# Designing a minibinder against a Chloroflexota globin

A lone phenylalanine is the only aromatic residue in this site on a globin domain-containing protein from Chloroflexota. The rest of the mostly helical surface mixes aliphatic, polar and charged side chains, with many lysines and arginines.

Target sequence, which may be one domain of the protein: MDKVLLKESFERISRQKEAFAATFYQRLQEKCPHLLPFFANVDIKRQQTSLMATLAVLVRGIEQGDDLSPIFRKLGRVHHERHIRAEHYPDFGSTLMETLAQFDPEWTREHREAWAAALDQCVRGMMESYDPGATVYRVQISGVRTRRDSLPVS

Starting minibinder, 94 residues long: DDDDDDDDDDEDILELLELIENVAQIVEDKSEEQQLKLIKKKAKKIRGQLRDIIDKIDDEDDNNFLKKLAIGFIDSQFLDNEKLKKIFKKYVFN

Predicted starting complex, target first:
């Protein structure tokens, strides 16, 4: 995973953090209405703040080579207590990837790969807190492609 | 409902993050002298809240997570002002 691309992408996203976070939740609501009950009684501004803080700690931790396992376990427990399950993460991931691509004017296949690897690491760490010792699923970021992702790799 | 102790800790963390975010917003259009004054004052409050959360959790790994979360969020809120970012972190964590 290219840590420099990830950091630089997040910095560009962060300069538009309010629009990015608002667009993410709007897109999530449109694509994945079955996820809306998980946000019932939660202020939308608080959800946006939590999203940006979570991304910030993830990107910084990857850049610094930190052990993020304690972070992933805490996040996983919070989601489990809200009844979020492994089957819900692909929709979050897909929606997040689309929104990152929209808000990063320098988005490339390499950025997509860096972000996908980071999110996969996060989801795998979170799932370990649900079901320790169970088979770890690989998160599929399905259906999200750039305009040029159908071209053959030489 | 806040009938779960973990929910109370999550609420406190969210309040901390909101305070950091609010500081970034209120200093945006101020003079450097006013920015520094506000940063020092607000960082002292954030340090107190951070300490209170750390005392309640009483778990070294979770406390290290909380500190890293605060650091990363401050960095993300002050991307274009390295001086304020550094000073803010200095006062929050010292």

All structures and outcomes here are computed, and nothing has been measured in a laboratory. In the starting model, binder helix 1 meets target R46, T49, A53 and K74, while helix 3 and the following loop run from target P70 past V57 to F10 and R15. Each trial alters the current lead, the best design so far, and is compared with it.

1. Q: What does D10Y, in binder helix 1, do to the starting design? A: The variant is predicted to bind much more weakly. The aspartate forms a salt bridge with target K74, whereas the tyrosine rests against target L75. In this setting, the new hydrophobic contact apparently cannot make up for the lost charge pair. The starting design remains the current lead.

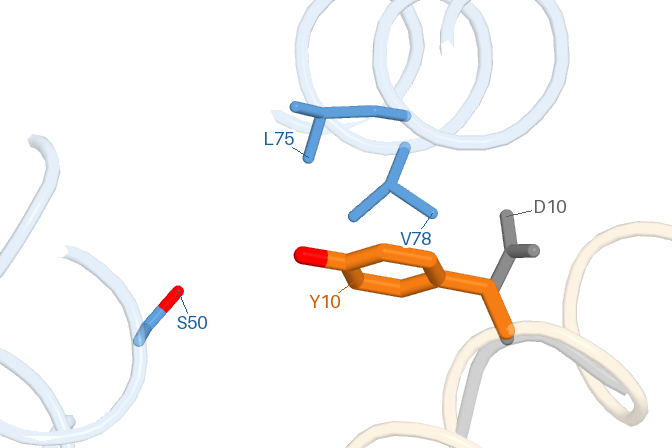
D10Y with the old binder laid onto the new pose, showing the old side chain in gray, the new one in orange, and target S50, L75 and V78 in blue. These views use one predicted model apiece and draw its polar contacts as dashes; the description keeps to bonds found in a majority of the models.

2. Q: How does G72N, in helix 3, fare? A: It is predicted to be severely damaging and is dropped. The glycine only grazes target A56 and R60, and the asparagine variant cannot be placed reliably on the target. There may be too little room for a side chain here, but no dependable contacts confirm that.

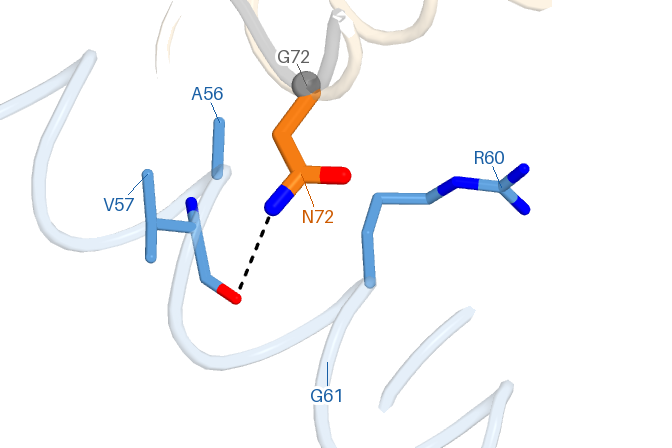
G72N beside target A56, V57, R60 and G61.

3. Q: What follows from N64L, in helix 3? A: It is predicted to improve binding. The asparagine has no consistent partner, while the leucine sits against target P70. Binder F65 also gains contact with target L75, and binder K68 with target I71. A broader nonpolar patch plausibly outweighs the new approach of binder K89 to the similarly charged target R60. N64L joins the current lead.

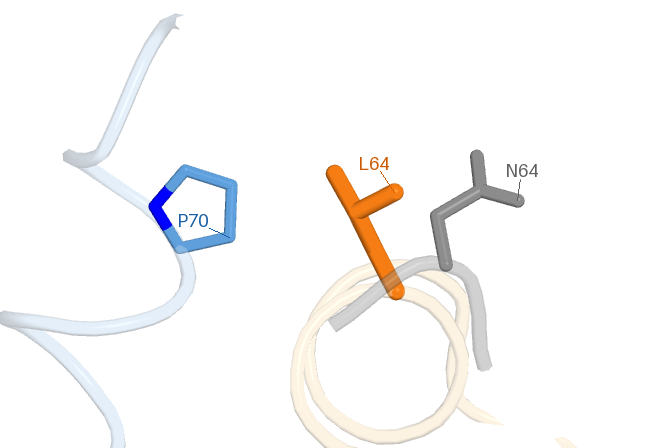
N64L beside target P70.

4. Q: What is the effect of E15D, in helix 1? A: It is predicted to be tolerated, with no clear gain. The glutamate hardly reaches target R46, while the aspartate forms a salt bridge with it. Binder E11 adds a backbone hydrogen bond to that arginine, but binder F73 loses target M52. These shifts may cancel, and the substitution is not kept.

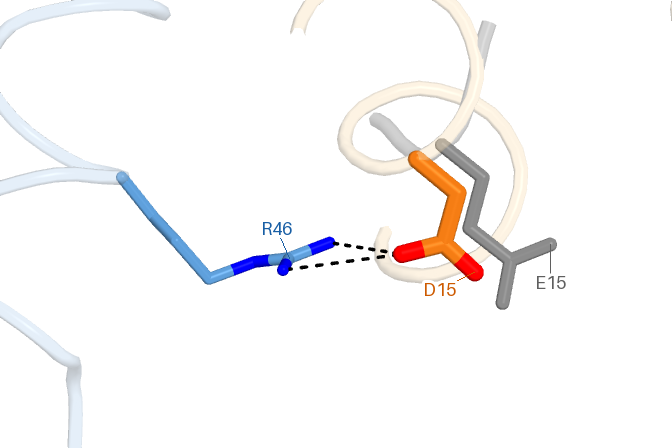
E15D beside target R46.

5. Q: How does the design respond to S76V, in helix 3? A: It is predicted to bind more tightly. The serine touches target F10, and the valine touches both F10 and target K17. A nonpolar side chain probably suits the aromatic ring and the lysine's carbon chain better than a hydroxyl does. Elsewhere, binder D62 gains a salt bridge to target K74, while binder L17, E21 and F73 lose interactions with target A53, T49 and M52, respectively. S76V is carried forward.

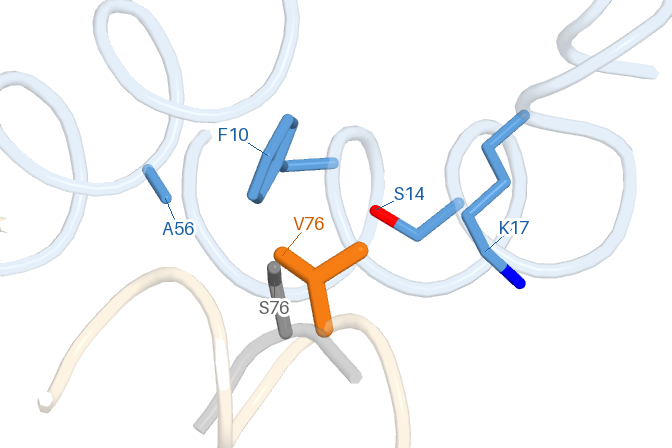
S76V among target F10, S14, K17 and A56.

6. Q: What does L17K, in helix 1, do? A: It is predicted to impair binding greatly and is discarded. Both side chains lie against target T49, but with lysine present, binder E11 and E18 lose their salt bridges to target R46. Binder E82 also comes close to target E11, another acid. The added positive charge may unsettle the way helix 1 meets the arginine.

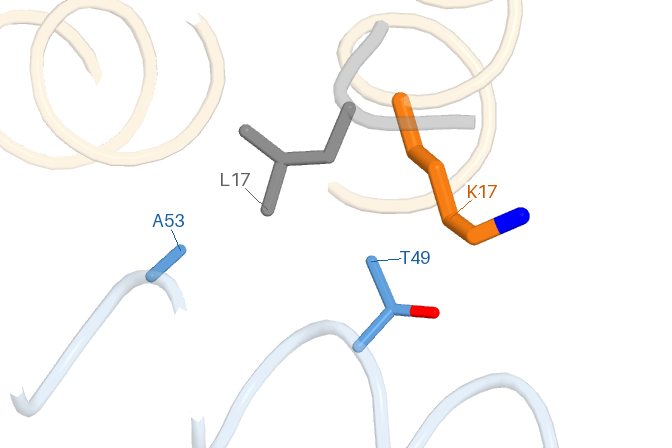
L17K beside target T49 and A53.

7. Q: What comes of E18D, in helix 1? A: Predicted binding is about the same. The glutamate lies along target R46 and forms a salt bridge with it, and the shorter aspartate retains only the bridge. This suggests that the extra packing adds little. The current lead keeps its glutamate.

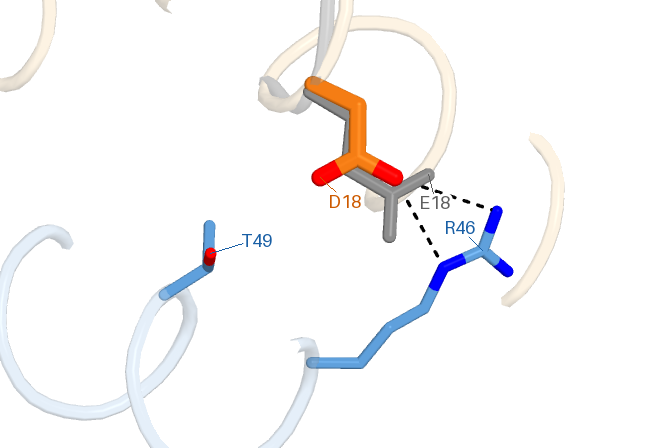
E18D beside target R46 and T49.

8. Q: How does L69M, in helix 3, fare? A: It is predicted to be advantageous. Methionine touches target A53 and V57, just as leucine does. Binder L14 gains contact with target S50, while binder E11 loses its bridge to target R46. The flexible methionine may fit this nonpolar surface more closely, though the contacts do not settle the reason. The current lead now carries N64L+S76V+L69M.

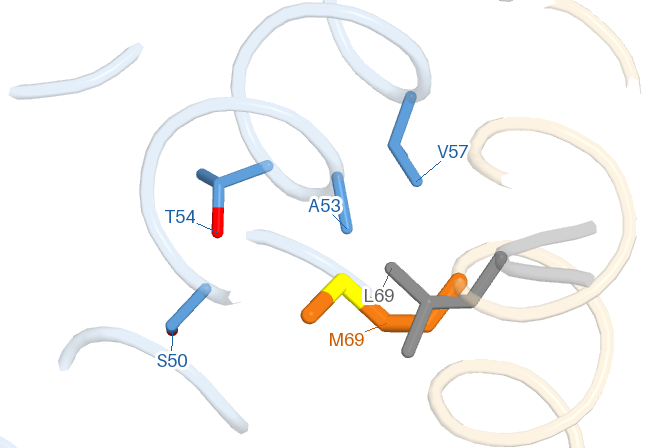
L69M among target S50, A53, T54 and V57.

9. Q: What happens with E18M+D62M, in helices 1 and 3? A: The pair is predicted to impair binding and is not kept. Binder M18 touches target R46 and T49 but cannot form the old salt bridge to R46. Binder M62 stays against target K74 but gives up the bridges to K74 and R77. Binder D61 and L64 also lose target P70. Removing acids from a basic surface is a likely cause, although neither substitution is isolated.

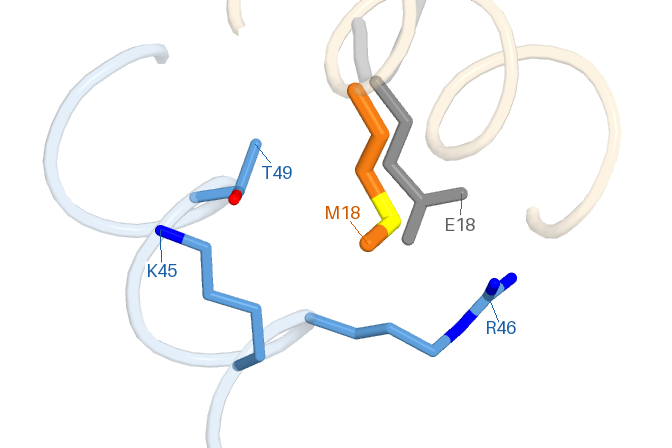
E18M beside target K45, R46 and T49.

10. Q: What is the effect of L14V, in helix 1? A: It is predicted to be tolerated, leaving the current lead unchanged. Leucine touches target R46 and S50, while valine reaches only R46, and binder L17 regains target A53. A smaller hydrophobic side chain seems sufficient here.

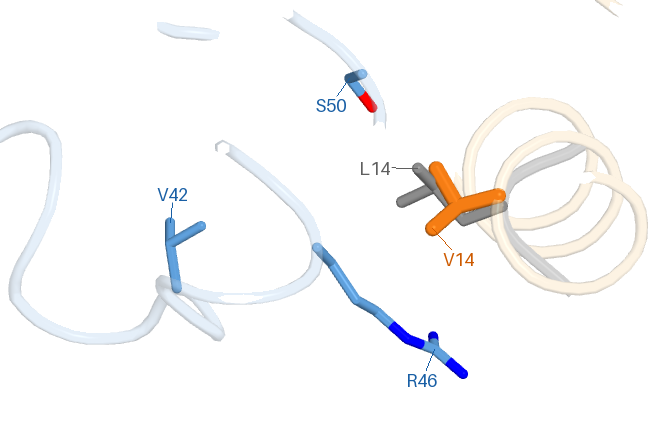
L14V beside target V42, R46 and S50.

11. Q: What does F65Y, in helix 3, do? A: It makes little difference to predicted binding and is not adopted. Either ring lies against target I71, K74 and L75. The shared ring probably does the work, since the added hydroxyl finds no new partner.

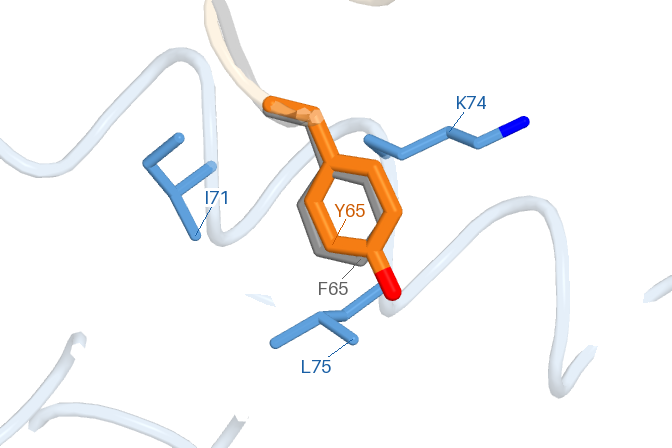
F65Y among target I71, K74 and L75.

12. Q: How does L14E+D75E, in helices 1 and 3, fare? A: This variant is predicted to bind more weakly and is set aside. Binder position 14 trades packing against target R46 and S50 for a salt bridge to R46, while position 75 bridges to target R60 with either acid. Binder D9 gains bridges to target K74 and R77 but nears target E81, and binder E21 loses its bridge to target K45. Lost hydrophobic packing may shift helix 1, but D75E could also contribute.

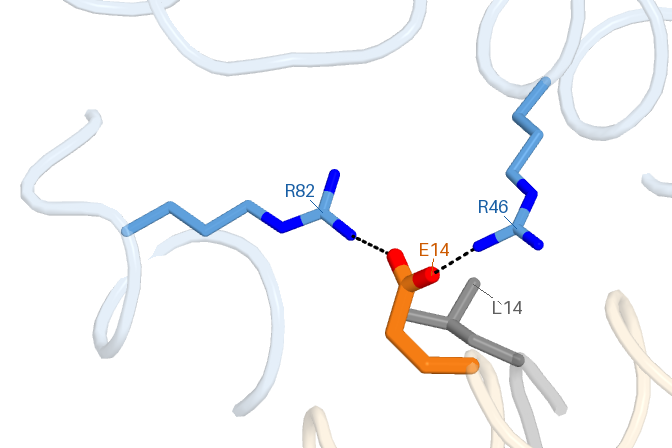
L14E beside target R46 and R82, with the old binder laid onto the new pose.

13. Q: What follows from D62W, in helix 3? A: It is predicted to be damaging. The aspartate touches target K74 and forms salt bridges with K74 and R77, whereas tryptophan offers only packing, against target K74 and V78. Binder D59 picks up a bridge to K74, but neither that nor the large ring appears to replace the original pairing. The current lead retains D62.

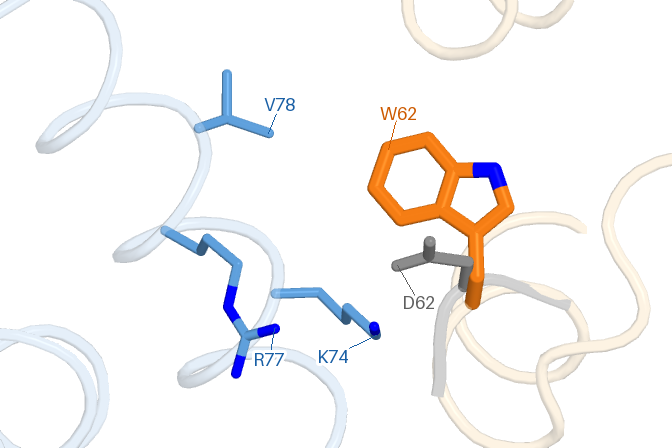
D62W beside target K74, R77 and V78.

14. Q: What comes of L64I, in helix 3? A: It is predicted to be roughly neutral, so leucine stays. In the current lead, leucine touches target P70 and I71, while isoleucine reaches only P70. Nonpolar contact with the proline may be what matters most at this position.

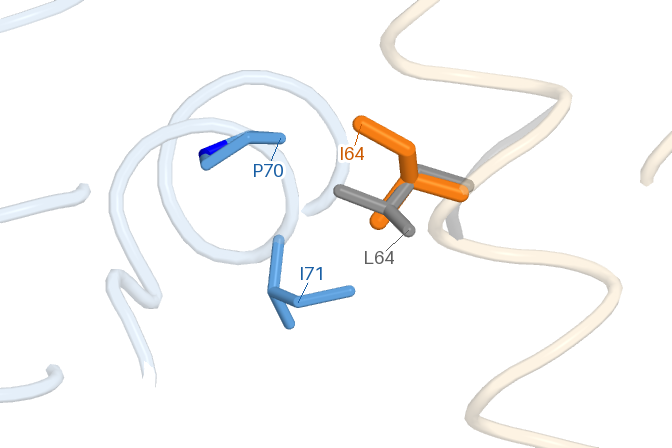
L64I beside target P70 and I71.

15. Q: How does the design respond to L79Q, in the loop after helix 3? A: It is predicted to bind about as tightly as before. Leucine rests against target E11 and R15. Glutamine instead lies against target S14, hydrogen bonding to it and to the backbone of target E11. Polar contacts seem to compensate for the lost packing, and the current lead stands.

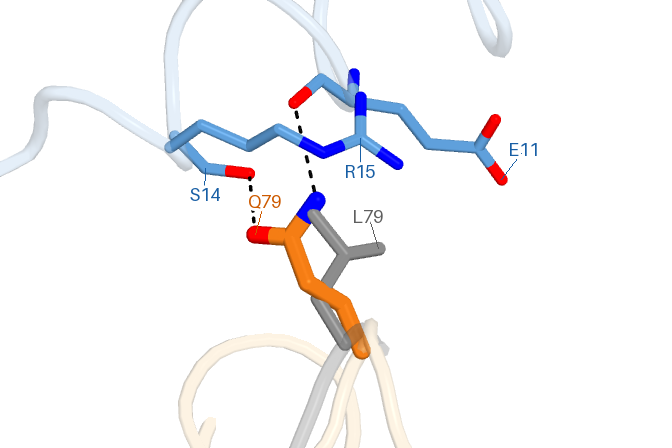
L79Q beside target E11, S14 and R15.

16. Q: What happens with L14N+D62E, in helices 1 and 3? A: The pair is predicted to impair binding and is dropped. Binder position 14 keeps target R46 but loses S50. Position 62 keeps its packing and salt bridge with target K74 but loses the bridge to R77. Because L14V gives up S50 at no clear cost, the asparagine's polarity or the missing R77 bridge is a likelier cause, though the trial cannot separate them.

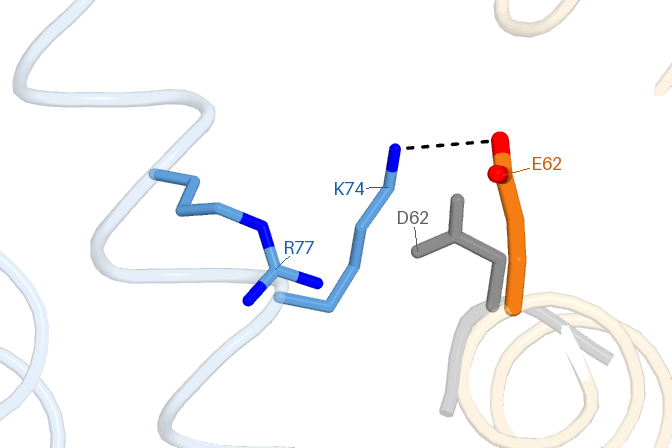
D62E beside target K74 and R77.

17. Q: What is the effect of D10K+E21R, both in helix 1? A: The variant is predicted to bind more weakly and is not kept. By now binder D10 only skims target K74, V78 and R82, and lysine puts a positive charge near R82. Binder E21 sits near target E18 and bridges to target K45, whereas arginine hydrogen bonds to target T49. The new repulsion, the lost bridge or both could be responsible.

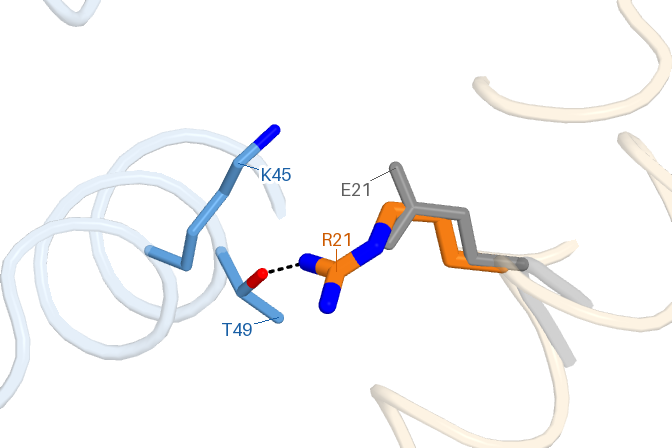
E21R beside target K45 and T49.

18. Q: How does D10Y+L79I, in helix 1 and the loop after helix 3, fare? A: The variant is predicted to bind more tightly, and both substitutions are kept. In place of the scarcely engaged aspartate, tyrosine hydrogen bonds to target S50 and settles against target S50, L75 and V78. Isoleucine keeps leucine's contacts with target E11 and R15 and adds S14. Neither substitution can be credited alone. The contrast with trial 1 may reflect context: binder D10 no longer has a salt bridge to lose, and binder D6 now gains one to target K74.

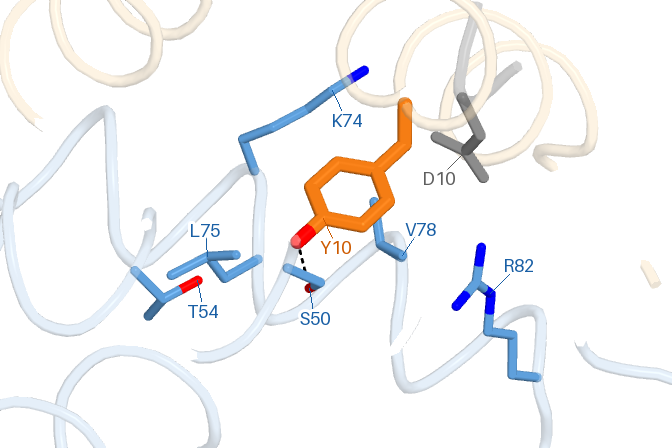
D10Y among target S50, T54, K74, L75, V78 and R82.

The best design overall carries D10Y+N64L+L69M+S76V+L79I. It is predicted to bind much more tightly than the starting design, and its interface is modelled with confidence.

Final sequence: DDDDDDDDDYEDILELLELIENVAQIVEDKSEEQQLKLIKKKAKKIRGQLRDIIDKIDDEDDNLFLKKMAIGFIDVQFIDNEKLKKIFKKYVFN

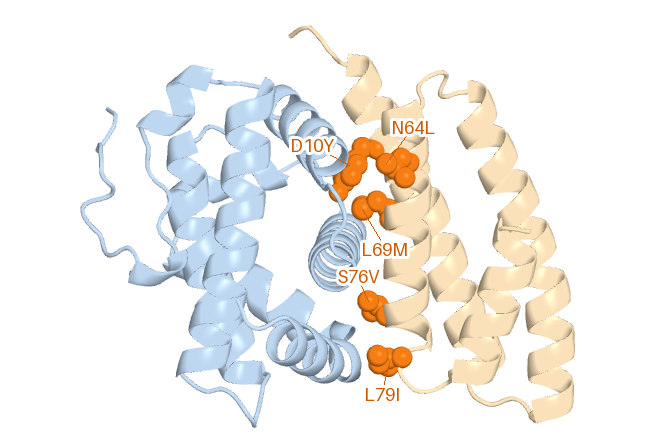
The whole final complex, with the target in pale blue, the binder in pale orange and the side chains that differ from the start as orange spheres.

## What this target wants from a binder

The predictions favor a nonpolar face on binder helix 3: leucine or isoleucine at 64 near target P70 and I71, an aromatic ring at 65 against target I71, K74 and L75, methionine at 69 against target A53 and V57, and valine at 76 against target F10 and K17. On helix 1, they favor leucine at 17 and leucine or valine at 14.

Around this face, the models pair binder acids with target bases. Aspartate at 62, bridging to target K74 and R77, has the best support. Either acid serves at 18 opposite target R46, while binder E21, D75 and D80 pair with target K45, R60 and R15, respectively. Loop position 79 accepts leucine or glutamine. Isoleucine there is favored together with tyrosine at 10, although that tyrosine alone is predicted to be very damaging in the starting design.

The predictions argue most strongly against asparagine in place of binder G72 and lysine at 17. They also disfavor giving up the aspartate at 62. Polar residues at 14 and positive charges at 10 and 21 look unfavorable too, though that evidence comes only from paired substitutions.